# Nanobody variants against a Brassiceae RNase H type-1 domain-containing protein

Target, an RNase H type-1 domain-containing protein from Brassiceae (possibly a single domain of it): MSLQTPTPFVTCKTGAAWNKSSNKAGLAWVFIEITDAKKNQGSMTQDLVTSPLIAEALALRSGLVSAADMNLTQIHIFSDNSTLIRAINNDMQIKEIYEIITNIQQIASAFVDISFSHLSRNFNSEADTLAKNAIATLVVSDPLMRGTWT

Starting nanobody, numbered sequentially along the chain: QVQLQESGGGLVQAGGSLRLSCAASGRTLSIYAIGWFRQAPGKEREFVAAIKWNLPITKYVDSVKGRFTISRDNSKNTVYLEMNSLKPEDTAVYYCGAGTVGRSRWEEPENYNYWGQGTQVTVSS

Structure prediction before any mutation:
Amino acid sequence: MSLQTPTPFVTCKTGAAWNKSSNKAGLAWVFIEITDAKKNQGSMTQDLVTSPLIAEALALRSGLVSAADMNLTQIHIFSDNSTLIRAINNDMQIKEIYEIITNIQQIASAFVDISFSHLSRNFNSEADTLAKNAIATLVVSDPLMRGTWT
Amino acid sequence: QVQLQESGGGLVQAGGSLRLSCAASGRTLSIYAIGWFRQAPGKEREFVAAIKWNLPITKYVDSVKGRFTISRDNSKNTVYLEMNSLKPEDTAVYYCGAGTVGRSRWEEPENYNYWGQGTQVTVSS
């Protein structure tokens, strides 16, 4: 086995849904070329999220961490948040997400080949839906929100 | 912010050798790819060689393979381009660039965020 045998390229689309009233976010990621339904997507919720930009950055990091956990070495990562993609690619210091982007860059540096690209929202519907479903489930299960659920 | 400074250019006879240096300051280079490009008068800036700092994976344009070697020295925060068997067609201003690793098309100069001022290499026949 060679020391640097790259895995095939995969595509990862990421998305987030932010609930301003609860300061919570649904985070989601989808791997296109992976056919195993147990591995080809994921979602989670995150507490204490104070902006949609933070939510999108966390979703992208979660997709990247999932790729690293699967020992992928070559990946194309997409977000429909152009501010996030510009910050990553142009080495911009946006205070709100600076620590998240630093962590993304550190994880990315271990990949043989990686790219971060903007994707039109029209082509990101699966990740957006997964993120919305994650936060919708959380709202229903929240004891403070059950009395107001319709 | 990364600042880059090239050195080591000069005049050399065909068949000779030069070593270019690209010294970097600012942020840690572990998150960057470092590339060498060259530009002859009236031509576009062309890719020569690149190294991904953290995984020292290298790439070369075909016309320099076997003659040029790109390397790094972590302790000096410096990338080198060792040029052997130089030809008159290697005459150009050589630039080093740094781009984040997420811009994976290392042959494309638009994927580099920081550039040095350039160093002239002239190969006489």

All structures and effects here are computed predictions, not measurements, and real binding may differ.

## R103->P/Y114->F

R103->P/Y114->F is predicted to render the binder far less potent at binding the target. In the starting CDR3, R103 hydrogen-bonds to target N90 and the backbone of N89, while Y114 rests against target D91 and hydrogen-bonds to it. The variant has no reliable pose. Proline may distort the loop, and phenylalanine lacks tyrosine's hydroxyl, but the two effects cannot be separated.

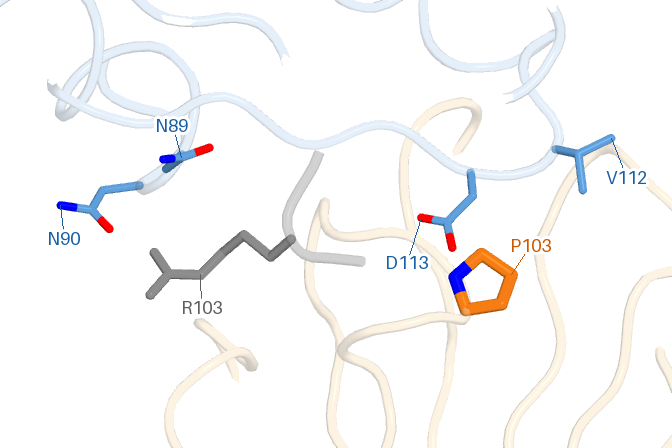
R103->P overlaid on the earlier pose near target N89 and N90, with the old side chain gray, the new one orange and target residues blue. The close-ups each come from a single predicted structure, whose polar contacts are dashed; some don't hold up in repeat predictions, and the text doesn't count them.

## R103->Y

The R103->Y variant should, by prediction, bind much less tightly than the working design, still the starting sequence. Again the model cannot place the binder with confidence. A rigid aromatic ring may fit poorly where the flexible arginine lies against target N89 and N90.

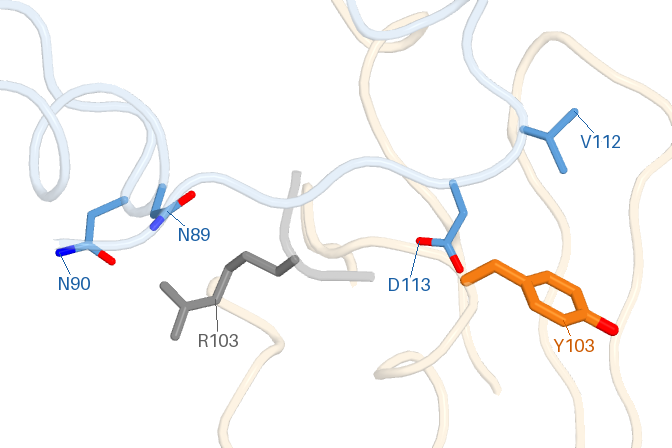
R103->Y overlaid on the earlier pose near target N89 and N90.

## T100->V/V101->P

With T100->V/V101->P, the binder may well bind far more avidly, according to the model. In CDR3, valine 100 gives up threonine's hydrogen bond to the target N89 backbone and packs against N89 as well as D91. Proline 101 keeps valine's contacts with A108 and S109 on a target helix and may stiffen the loop. Neither replacement can take the credit alone, and both enter the working design.

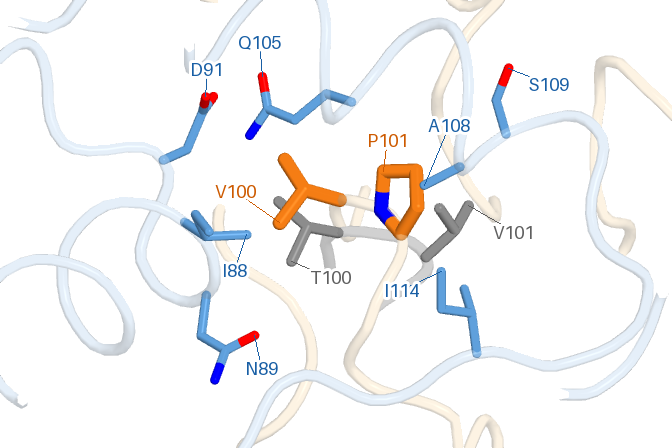
T100->V/V101->P with target N89, D91, A108 and S109.

## I57->K

Modelling I57->K suggests much poorer binding. I57 in CDR2 lies against target V112, and with lysine there no dependable pose emerges. A charged side chain is probably a poor partner for this nonpolar loop residue.

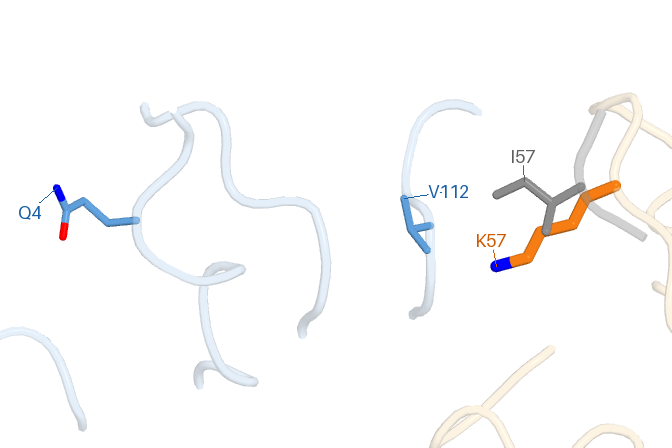
I57->K with target Q4 and V112.

## Y32->F

Y32->F is expected to make the binder more potent. Removing the hydroxyl in CDR1 ends a hydrogen bond to target D91, and the ring now meets target S109 and I114, a setting that may suit its less polar character.

The changes spread further: binder R27 gains contacts with target Y98 and T102, while binder I31 leaves target Q105 and Q106, and binder V100 leaves target N89. The benefit may therefore reflect a wider adjustment. F32 is carried forward.

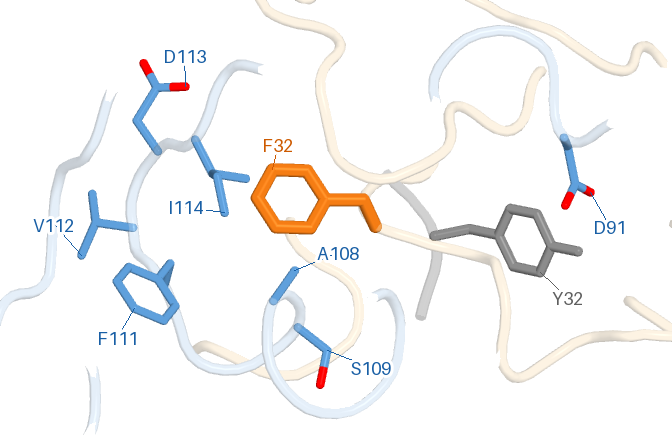
Y32->F with target D91, S109 and I114.

## Y114->D

In the model, the Y114->D variant should bind far less tightly than the working design. Binder Y114 offers target D91 both a packing surface and a hydrogen bond, whereas the variant has no trustworthy pose. Aspartate removes the ring and plausibly repels the negatively charged D91.

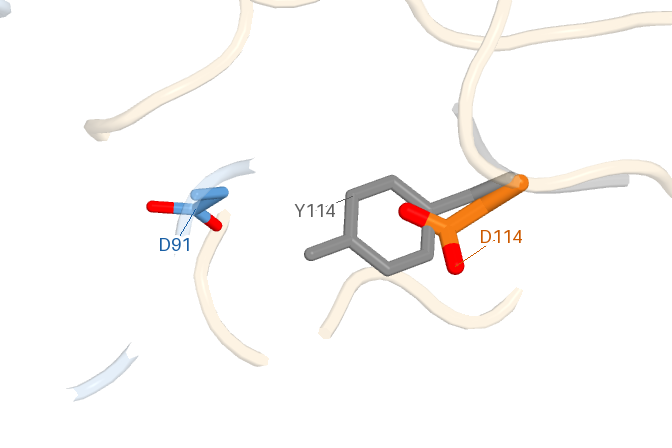
Y114->D with target D91.

## L55->M

With L55->M, predicted binding may well stay about as before. In CDR2, leucine touches target V112, and the longer methionine also reaches A110 and F111. Both suit this nonpolar patch, but the wider contact brings no clear advantage, so L55 stays.

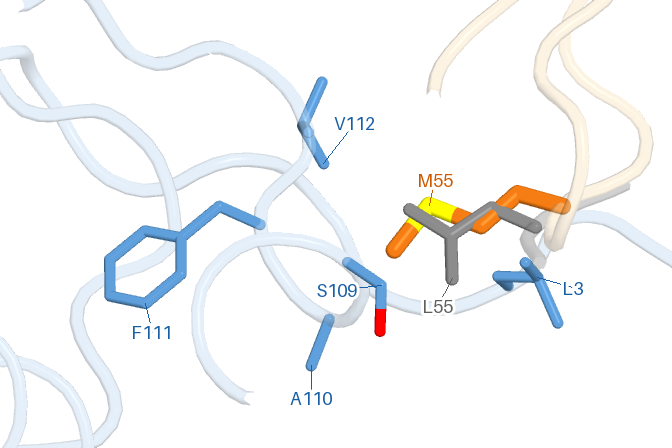
L55->M with target A110, F111 and V112.

## G102->S

The prediction for G102->S suggests far poorer binding. This CDR3 glycine only grazes target N89 and the strand from I114 to F116. Serine packs against N89 and F116 and forms a backbone-to-backbone hydrogen bond with F116. However, binder F32 loses target S109, and binder K52 loses its hydrogen bond to the target V112 backbone. Making room for even a small side chain may shift the binder at a cost elsewhere.

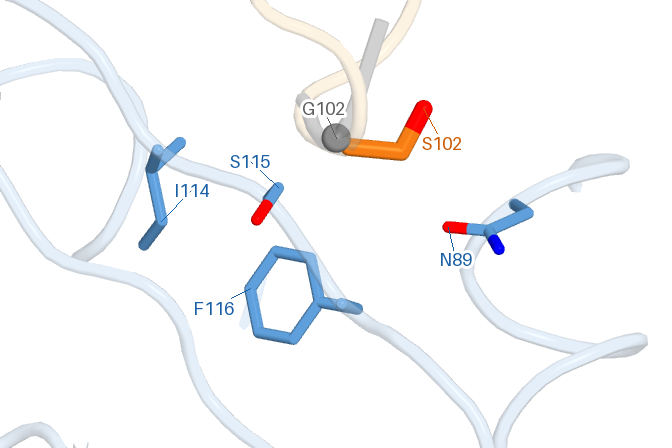
G102->S with target N89, I114, S115 and F116.

## L55->I/N113->S

L55->I/N113->S renders the binder less potent in the model. Isoleucine 55 preserves leucine's contact with target V112. In CDR3, N113 hydrogen-bonds to the target N89 backbone, but the shorter serine makes no lasting contact. That loss is the more obvious suspect, although this pair cannot establish it.

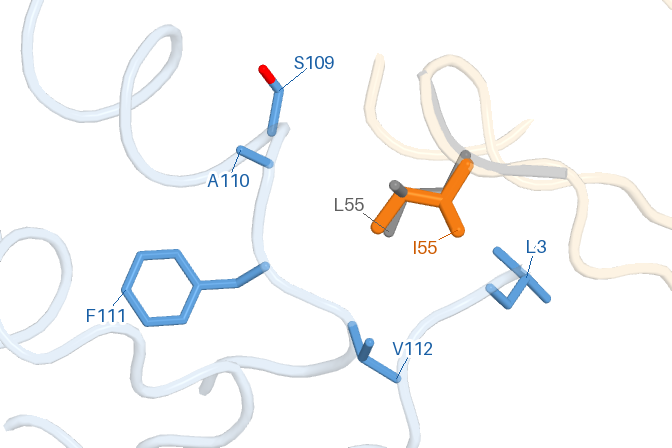
L55->I with target A110, F111 and V112.

## N54->H

The N54->H variant is expected to bind less tightly than the working design. N54 in CDR2 hydrogen-bonds to target S109, whereas histidine only leans on it. The ring probably cannot present a donor or acceptor where the smaller amide does.

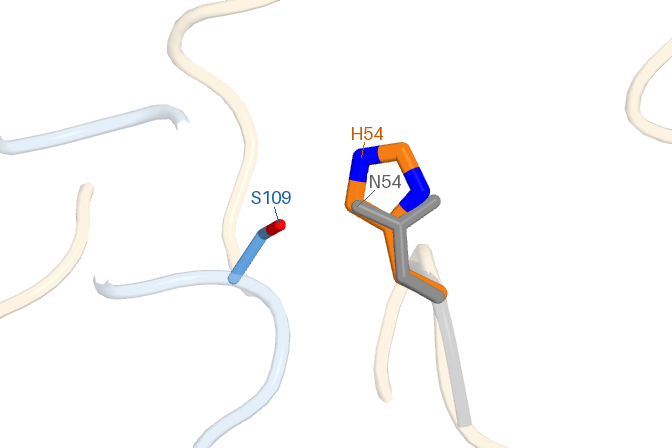
N54->H with target S109.

## P101->V

With P101->V, the modelled binder may well bind less avidly. Proline here packs against target Q105 and A108, and the restored valine against A108 and S109. Binder I31 and V100 regain their earlier contacts, while binder R27 loses target Y98 and T102. This reversal shows that proline contributes in its own right, perhaps by holding CDR3 in a shape that suits the target helix.

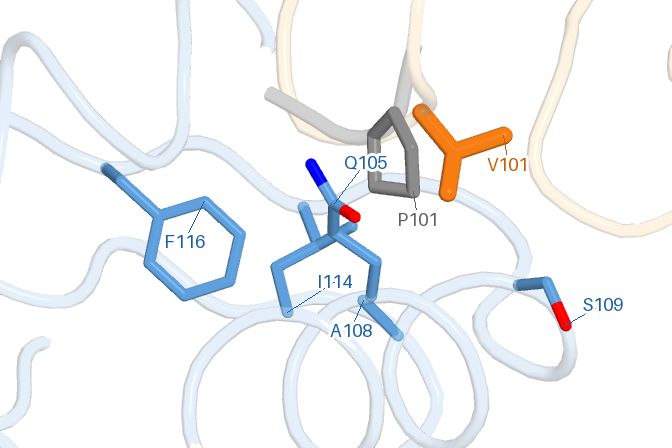
P101->V with target Q105, A108 and S109.

## N113->S

Modelling N113->S alone suggests poorer binding. The hydrogen bond to the target N89 backbone disappears again, and a new contact between binder L29 and target T102 does not compensate. Serine is probably too short to stand in for asparagine, which could also account for the result with L55->I/N113->S.

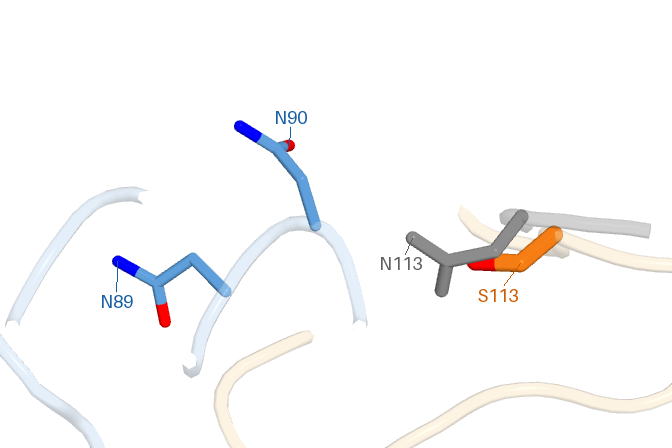
N113->S with target N89 and N90.

## R27->Y

R27->Y is predicted to leave the binder far less potent. In CDR1, R27 forms a salt bridge with target D91, hydrogen-bonds to Y98, T102 and Q105, and packs against Y98. Tyrosine merely brushes Y98, T102, Q105 and Q106. This site appears to need arginine's positive charge and multiple hydrogen-bond donors.

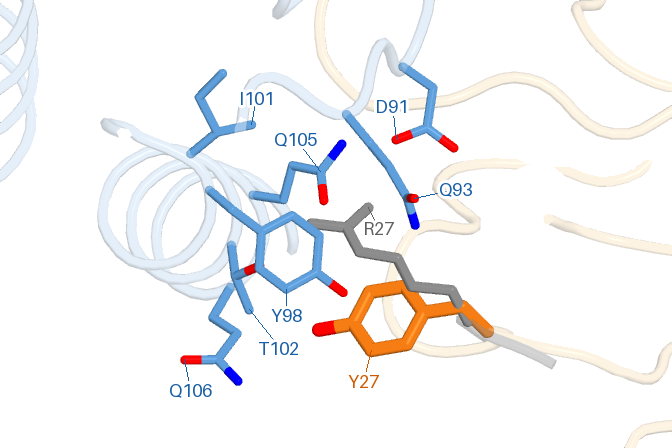
R27->Y with target D91, Y98, T102 and Q105.

## P56->D

The P56->D variant should bind more tightly than the working design, the model indicates. P56 in CDR2 scarcely reaches target L3, and aspartate has no steady partner, so direct contacts do not explain the gain. Elsewhere, binder I31 settles against target Q105, Q106 and S109, while binder R27 releases target Y98 and T102. Removing proline may let the loops seat differently. D56 joins the working design.

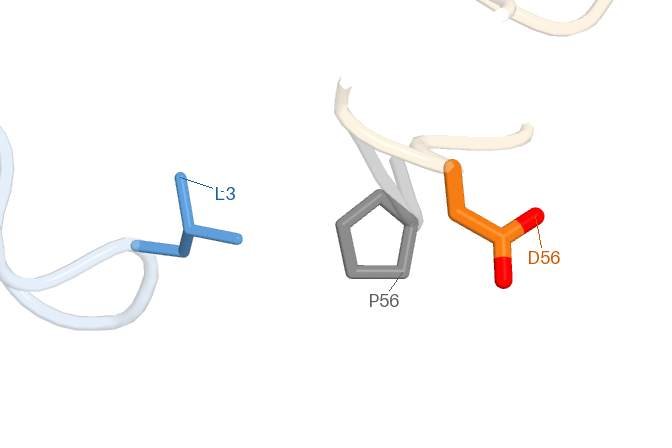
P56->D with target L3.

## R103->N

With R103->N, the binder may well bind about as before, by prediction. Arginine's contacts with target N89 and N90 vanish, asparagine only skims target I114, and binder V100 gains a contact with target Q105. The arginine's hydrogen bonds thus seem dispensable here, hinting that proline and tyrosine fared badly in the starting design because of their shapes. R103 is retained.

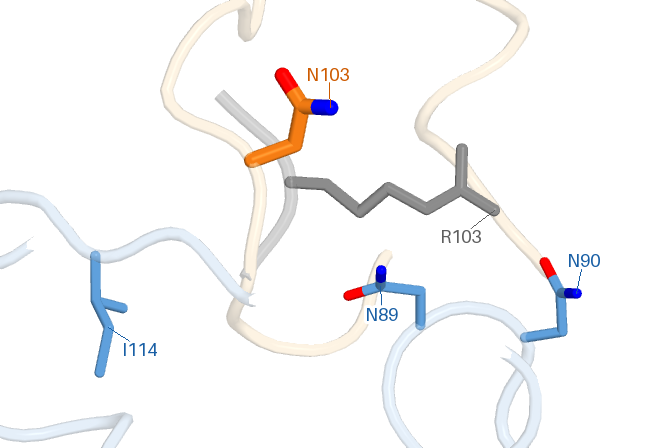
R103->N with target N89, N90 and I114.

## Final design

The best design overall carries Y32->F/P56->D/T100->V/V101->P. It has a confidently modelled interface and is predicted to bind far better than the starting nanobody.

Final sequence: QVQLQESGGGLVQAGGSLRLSCAASGRTLSIFAIGWFRQAPGKEREFVAAIKWNLDITKYVDSVKGRFTISRDNSKNTVYLEMNSLKPEDTAVYYCGAGVPGRSRWEEPENYNYWGQGTQVTVSS

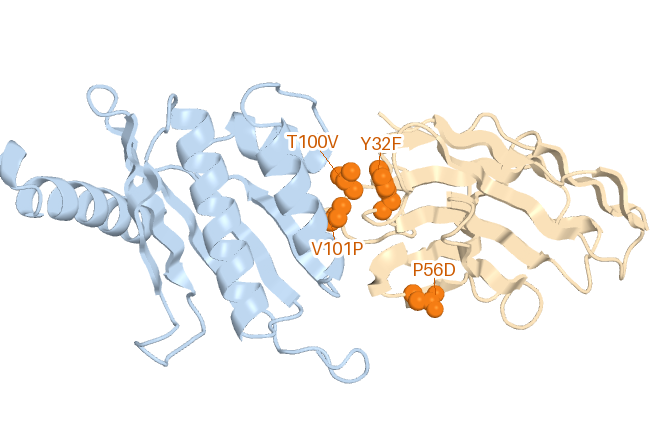
The final complex, with the target pale blue, the binder pale orange and side chains that differ from the start as orange spheres.

## What the predictions favor

Around target D91 and N89, the predictions favor a positive charge and hydrogen-bond donors with enough reach. Binder R27 supplies the salt bridge to D91, Y114 adds a ring and a hydrogen bond, and N113 reaches the N89 backbone. Binder position 103 accepts either arginine or asparagine.

Along the target helix from Q105 to S109, they favor compact nonpolar packing from binder I31 and P101, with the amide of binder N54 bonding to S109. Binder V100, introduced only together with proline, covers target N89 and D91, and binder position 102 does better as glycine than serine.

At target V112, they favor nonpolar neighbors, namely leucine or methionine at binder 55 and isoleucine at 57, while binder K52 bonds to the target backbone. Binder F32 and D56 are also preferred, although neither makes a steady contact in the final model, so their benefit may be indirect.

The binder replacements to avoid are tyrosine at 27, histidine at 54, lysine at 57, valine at 101, serine at 102 or 113, tyrosine and possibly proline at 103, and aspartate at 114. Extra contacts alone are a poor guide, as L55->M and G102->S both gain some locally without improving predicted binding.